Designing a minibinder against an RNA-binding S4 domain-containing protein

This site asks a helical binder to cover a surface made largely of loops and a strand, where aromatic rings and small nonpolar side chains lie among charged ones. Burying the nonpolar parts risks stranding the polar groups beside them. The target is an RNA-binding S4 domain-containing protein from Eubacteriales, possibly one domain of it. All structures and binding effects here are computed, not measured.

Target sequence: MRADAEGQTALRLRQGAQRAEKLDRAVPGRFVTGMERQEAQREAKVCGVLASFDGGWDDAERVQVCFHPDGVDAEFTAVWLEISWAAKFARVGHSDLLGSLMALGMDRSLFGDLMVEDGTAYLLAMPEAAKSLQDEWHEAGHTAIRVRLLDAPPQFTPPQGAQMRDTVASLRLDCVLAAGMSLSRARAAEIIRQGLVQRNHTPEERVDTLLEAGDLLSIRGFGRIRLTEIGGRTRKDRISIQLEVFKRERSS

Starting binder, 89 residues: QDDDYEKKVHALVNAAENLFLAAARGLKPDDPEFSKLMDKLKSAAEKVVASSDKDKAEKAEKLLKELLKAYEDGEINEELFFEFIELFE

Predicted structure:
Amino acid sequence: MRADAEGQTALRLRQGAQRAEKLDRAVPGRFVTGMERQEAQREAKVCGVLASFDGGWDDAERVQVCFHPDGVDAEFTAVWLEISWAAKFARVGHSDLLGSLMALGMDRSLFGDLMVEDGTAYLLAMPEAAKSLQDEWHEAGHTAIRVRLLDAPPQFTPPQGAQMRDTVASLRLDCVLAAGMSLSRARAAEIIRQGLVQRNHTPEERVDTLLEAGDLLSIRGFGRIRLTEIGGRTRKDRISIQLEVFKRERSS
Amino acid sequence: QDDDYEKKVHALVNAAENLFLAAARGLKPDDPEFSKLMDKLKSAAEKVVASSDKDKAEKAEKLLKELLKAYEDGEINEELFFEFIELFE
């Protein structure tokens, strides 16, 4: 029975879209991911407004929504936090930071992706959450952390995936996914049909969708695969491709 | 020599962190466990100070005194804690 949480999100999205239409202005909302992005777009369409999204970097999974009338610019209000610790004396990873953040009991809709580097992490958060985090978030794992509000977006290195080259018979989703996951095409098709795959942050259940260079595939339980380049045909009439594969740390 | 010093520094950082986290979790200064953590920190600091040059020892002693006073007043001072730890990075 998870209807209450999903119902509250859907109601919040509807109210945001309605308010943007009624007030004829941008109405920033909270963070959404996956199906919630599609729900936001549906609510915007019903109300005759636009839904725009920003998560602070190009490939963000968790993004702030803003509802706004056509011709009115979107506005995004989330702020950046820097989290730091004494890296010489401790290793702190994504799971440590996310675990401690969730232990504070804050709603996931209040913050975006957690971007972890060596000794530092960055988090985009709703302003009300940012204040609470500065006051209350002192620990990740068994390590003291410091939370600082930034005046401007941080410069961080986007995650880098493993480069992989392969050839495929077709640019179909099942073919490319099979290559990137090192699975049979039949197994890849099964994963797609189970609804475990998103193409560019949108669920994709059709195995035969043709991919384009730049497409990002997100696979629940595995990670992400970006189709970085589409090359020419080989002598056996296969298509050369380059992939960037981002595996989840836990799946090692 | 460097290995022995680094072991002392790691012990100091661990002692300081344990006290910081205990305070952050709500341990009050009048709790006997708080006194134990304070004593462990003081003991670890003495060992590192004894192995440090005069300038670092003076800075460490000053920061430690300020940090311990903040804890006695029931306050968490993140900035003092990290300033103290960073002296040894």

The binder presents helices 1 and 4 to the site. Each candidate is built on the best design so far, called the reference, and compared with it. Target residues are labelled as such, and all others are the binder's.

The first candidate, E78W, replaces a helix 4 glutamate that hydrogen-bonds to target H138. It comes out far behind in the prediction. No reliable pose emerges, perhaps because the bulky indole cannot reproduce that polar contact.

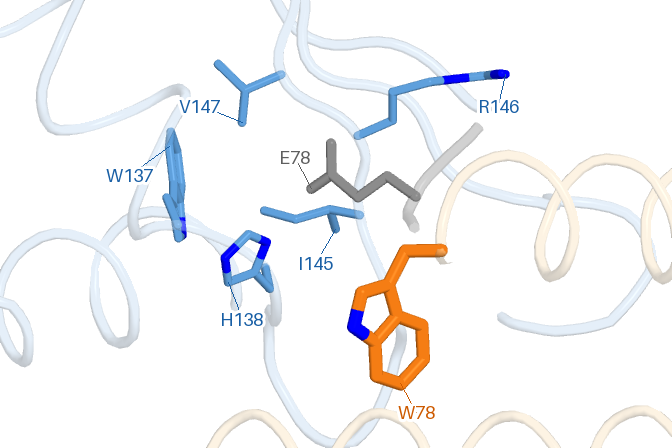
E78W overlaid on the earlier pose near target H138 and R146, with the old side chain gray, the new one orange and target residues blue. Here and below, any dashes link polar atoms that lie close in one sampled model; the text counts only contacts that most of the models share.

V13Y, R25G, A45S and E89P come together. In helix 1, V13 rests on target F89 and R25 pairs with target E139. A45 in helix 2 has no steady contact, and terminal E89 grazes target residues 86 to 89. The calculation favors this candidate, which becomes the reference. Y13 reaches target A86 as well as F89, P89 makes a backbone hydrogen bond to target K88, and neither G25 nor S45 holds a contact. Wider coverage may outweigh the lost salt bridge, though no single substitution can be credited here.

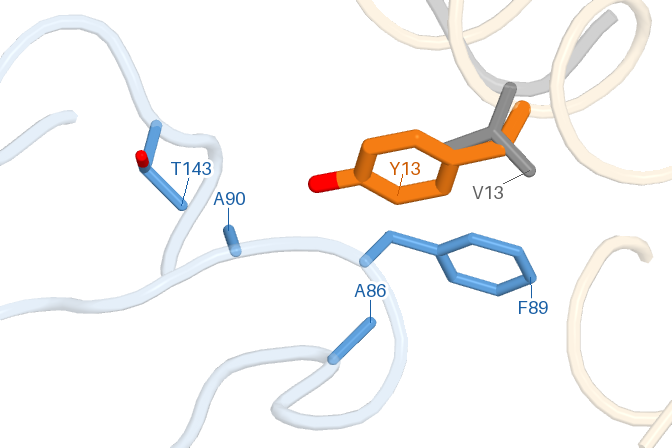
V13Y beside target A86, F89, A90 and T143.

H10D and E86D alter a helix 1 histidine lying against target F89 and a helix 4 glutamate paired with target R146. The pair is predicted to be strongly deleterious, and the pose becomes uncertain. Aspartate may suit an aromatic neighbor poorly at 10, or fall short of the arginine at 86.

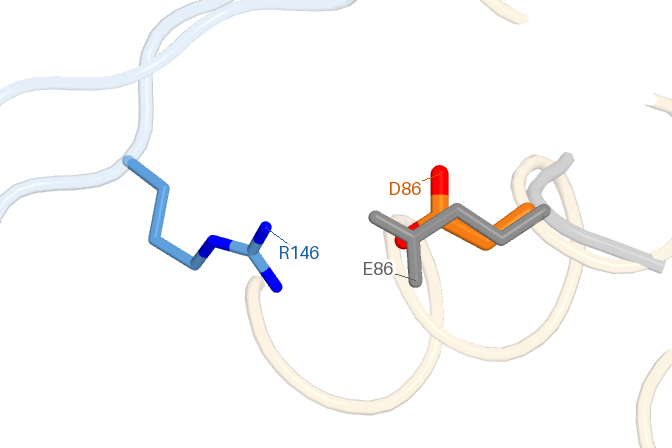
E86D overlaid on the earlier pose beside target R146.

E78W is next combined with F81Y in helix 4. In this reference, E78 lies against target R146 and F81 against target A144. The candidate is far inferior by the score. W78 touches target R146 and R148, Y81 keeps target A144, and Y13 adds target K88. These contacts do not explain the loss, though tryptophan at 78 also fared badly alone.

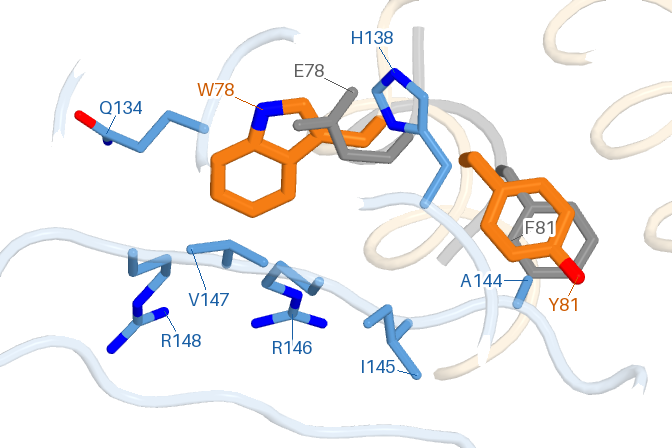
E78W and F81Y near target A144, R146 and R148.

Another candidate carries Y13F, I76V, E78S and E86A. Y13 covers target A86 and F89, loop residue I76 brushes target H138, and both glutamates meet target R146. The calculation strongly disfavors the set and cannot place it reliably. Removing both acids beside the arginine is a plausible cause, so this says little about phenylalanine at 13.

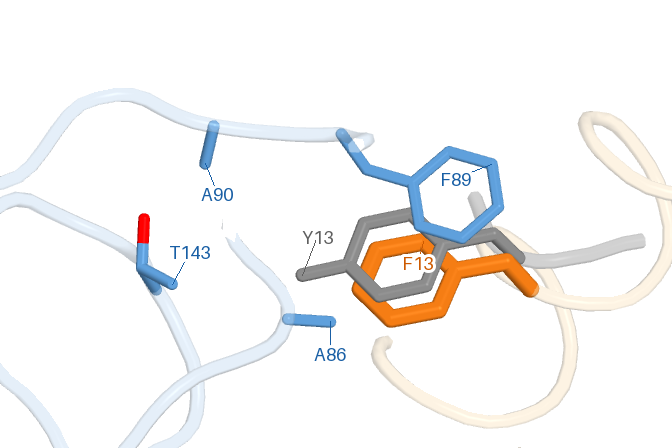
Y13F beside target A86, F89, A90 and T143.

E6F exchanges the helix 1 glutamate that forms a salt bridge with target K88. The prediction puts it far behind, with no dependable binding mode. A phenyl ring cannot supply the countercharge, which suggests that this ion pair helps position the binder.

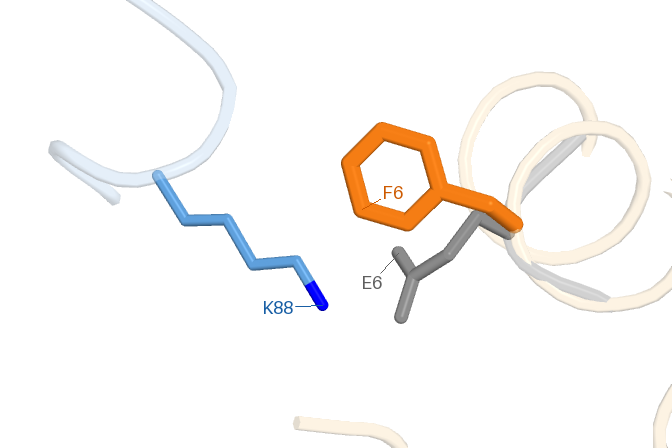
E6F overlaid on the earlier pose beside target K88.

L21V, A24L, E79L and F81G span both helices. L21 lies across target E139, H142 and A144, while A24 meets target H138, E79 pairs with target R146, and F81 covers target A144. Together they are predicted to be highly deleterious. With no trustworthy pose, lost packing, crowding at 24 and the missing charge all remain possible causes.

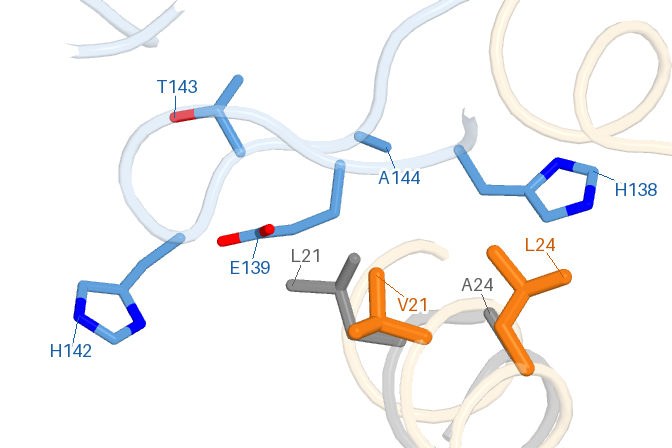
L21V and A24L overlaid on the earlier pose near target H138, E139, H142 and A144.

F20L, L21E, I76V and E86F change the helix 1 residues covering target H138, E139, H142 and A144, the isoleucine skimming target H138, and an acid paired with target R146. By the score, the result is much inferior. The pose is unresolved, but placing an acid near target E139 while removing one from target R146 is probably costly.

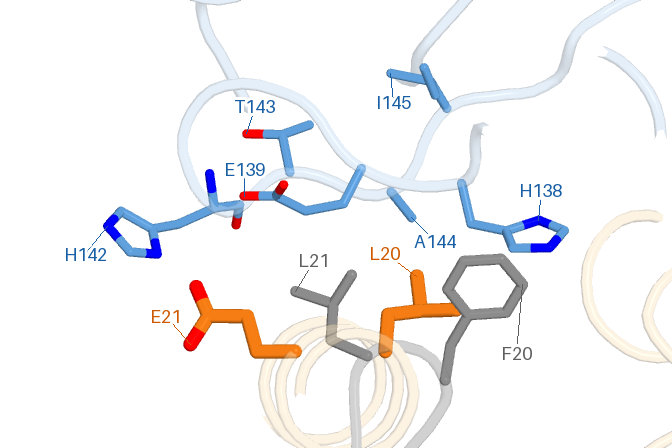
L21E and F20L overlaid on the earlier pose near target H138, E139, H142 and A144.

Y13P substitutes the tyrosine lying over target A86 and F89. It is heavily disfavored by the calculation, which finds no convincing pose. Proline removes the ring and lacks the backbone NH that a helix needs, so packing and helix shape may both suffer.

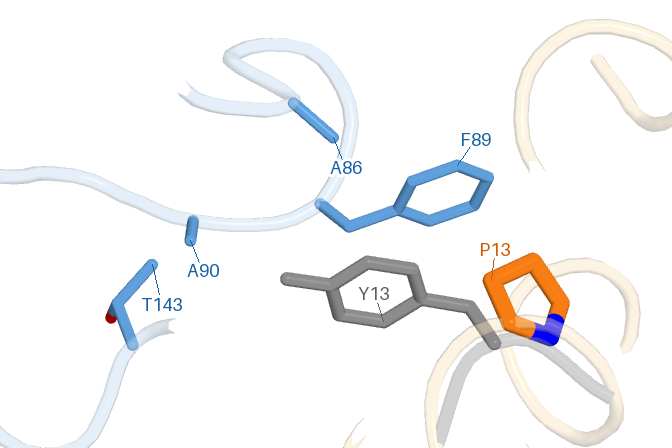
Y13P overlaid on the earlier pose near target A86, F89, A90 and T143.

H10Y with Y13V changes neighboring turns of helix 1, where both old residues touch target F89 and Y13 also touches target A86. This candidate falls far behind in the prediction and has no settled pose. A tyrosine at 10 apparently cannot stand in for the one at 13, although the two effects are not separated here.

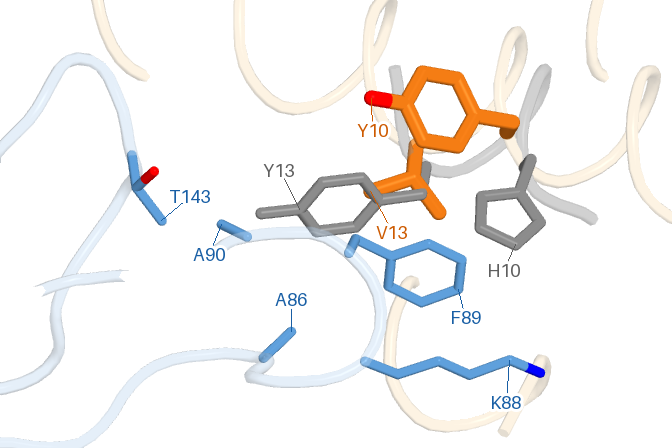
Y13V and H10Y near target A86, K88 and F89.

N14K replaces a helix 1 asparagine with no steady target contact. It is predicted to be beneficial and joins the reference. K14 has no steady contact either, so the interface does not explain the gain. Lysine's greater helix propensity is one possibility.

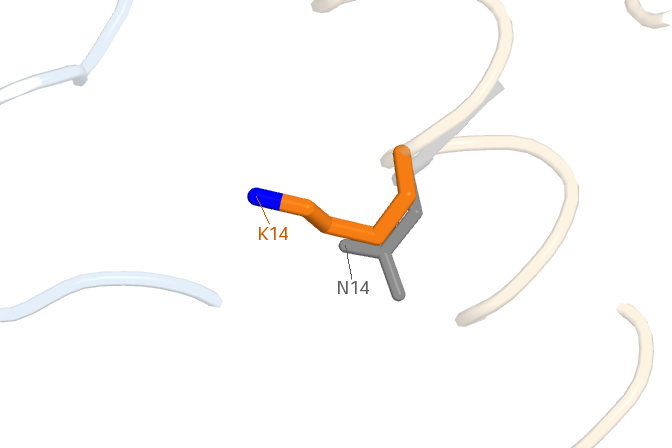
N14K, with no target residue close enough to be drawn.

Y13W, L21T, I76R and F82H are tried as a group. Y13 covers target A86 and F89, L21 now meets target E139 and A144, and I76 rests on target H138. F82 in helix 4 nestles among target W85, A144, I145 and R146. The calculation disfavors the group by a wide margin and leaves its placement uncertain. Making several nonpolar contact residues polar probably undermines the packing.

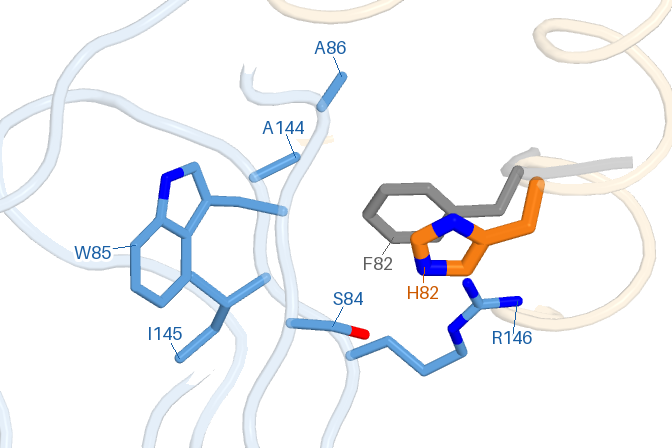
F82H overlaid on the earlier pose among target W85, A144, I145 and R146.

Y13W also appears with E6Q, L21R and I85H. E6 pairs with target K88, Y13 and L21 have the contacts just described, and I85 in helix 4 has no steady partner. The combination is far inferior by the score, and no credible pose is found. Neutralizing E6 or putting a charge at 21 could be responsible, so tryptophan at 13 cannot be judged separately.

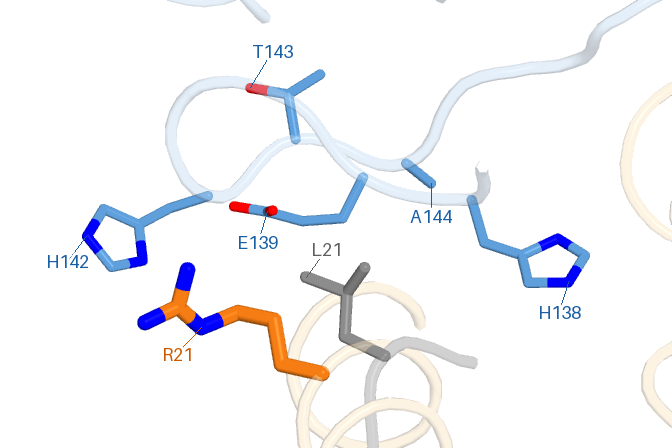
L21R overlaid on the earlier pose near target E139, H142 and A144.

L21H and E86R replace the leucine against target E139 and A144 and the glutamate paired with target R146. They come out a long way behind in the prediction, without a well-defined pose. R86 would face a like charge, and histidine may cover the leucine's patch poorly.

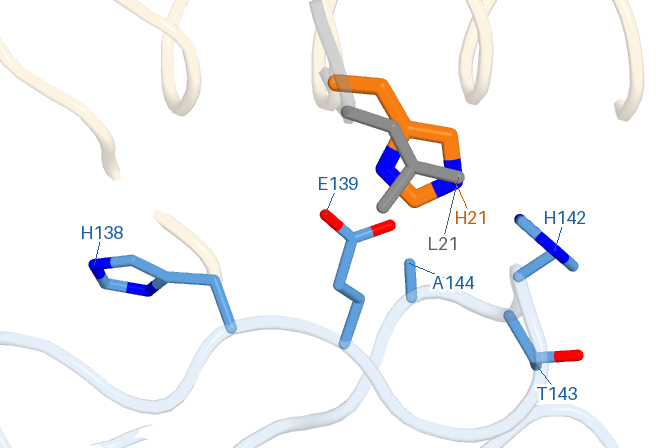
L21H near target E139, H142 and A144.

Y13V alone restores the starting residue where tyrosine touches target A86 and F89. The reversal is predicted to be strongly deleterious. V13 keeps target F89 but loses A86. Elsewhere, I76 loses target H138, E79 its salt bridge to target R146, and F82 its contact with target W85. The tyrosine thus seems to help seat the whole binder, and probably contributed to the earlier gain that included V13Y.

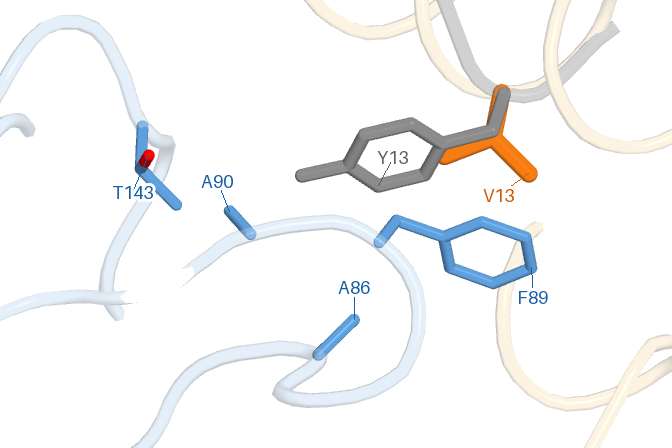
Y13V beside target A86, F89, A90 and T143.

H10Y and E78Q change the histidine on target F89 and the glutamate against target R146. This candidate is superior by the score and becomes the reference. Y10 stays on target F89. Q78 hydrogen-bonds to target H138 and to the backbone of target W137 and V147, while lying against target H138 and R146. E79 gains a salt bridge to target R148. An amide can both donate and accept hydrogen bonds, which plausibly suits this spot, though Y10 may share the credit.

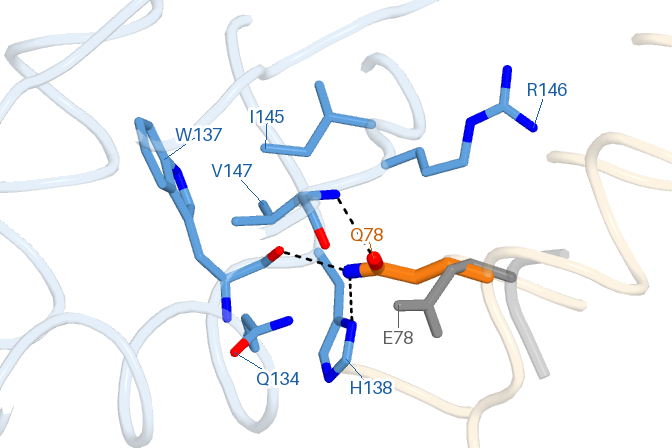
E78Q among target W137, H138, R146 and V147.

Q78M exchanges that hydrogen-bonding amide for a nonpolar side chain of similar length. The calculation strongly disfavors it. M78 retains only the contact with target R146, while I76 loses target H138 and E79 loses its salt bridge to target R148. The amide's hydrogen bonds, more than its size, appear to hold this region together.

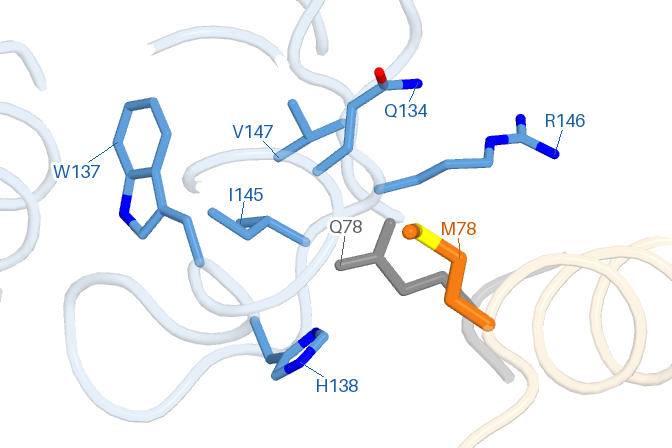
Q78M among target W137, H138, R146 and V147.

The best design carries H10Y, Y13 from V13Y, N14K, R25G, A45S, E78Q and E89P. It comes out far ahead of the start in the prediction, with a confidently modelled interface.

Final sequence: QDDDYEKKVYALYKAAENLFLAAAGGLKPDDPEFSKLMDKLKSASEKVVASSDKDKAEKAEKLLKELLKAYEDGEINQELFFEFIELFP

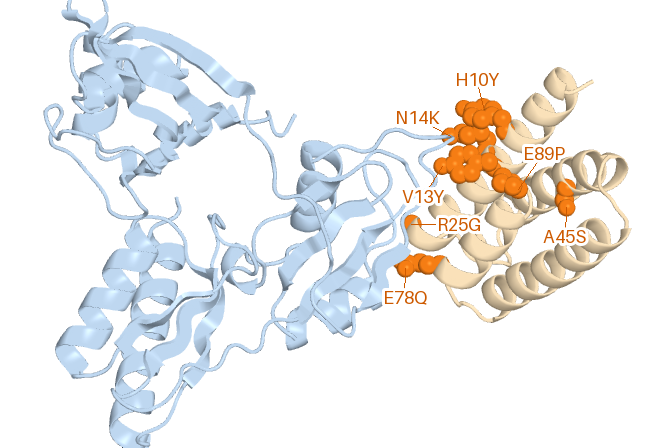
The final complex, with the target pale blue, the binder pale orange and side chains that differ from the start as orange spheres.

For this target, the predictions favor tyrosine at binder position 13, spanning target A86 and F89, and glutamine at 78, bonding to target H138 and the nearby backbone. They also favor an acid at 6 facing target K88. Single substitutions support these three choices most directly.

The remaining preferences rest on grouped substitutions or modelled contacts. V9 and Y10 add cover for target F89, and E17 hydrogen-bonds to the backbone of target A144. Nonpolar F20, L21, I76, F81 and F82 cover target W85, H138, A144 and I145 between them, while E79 pairs with target R146 and R148, and E86 with target R146. The predictions argue against valine or proline at 13, tryptophan or methionine at 78, polar replacements at 21 or 82, and removing, shortening or reversing the acids that face the target's lysine and arginines.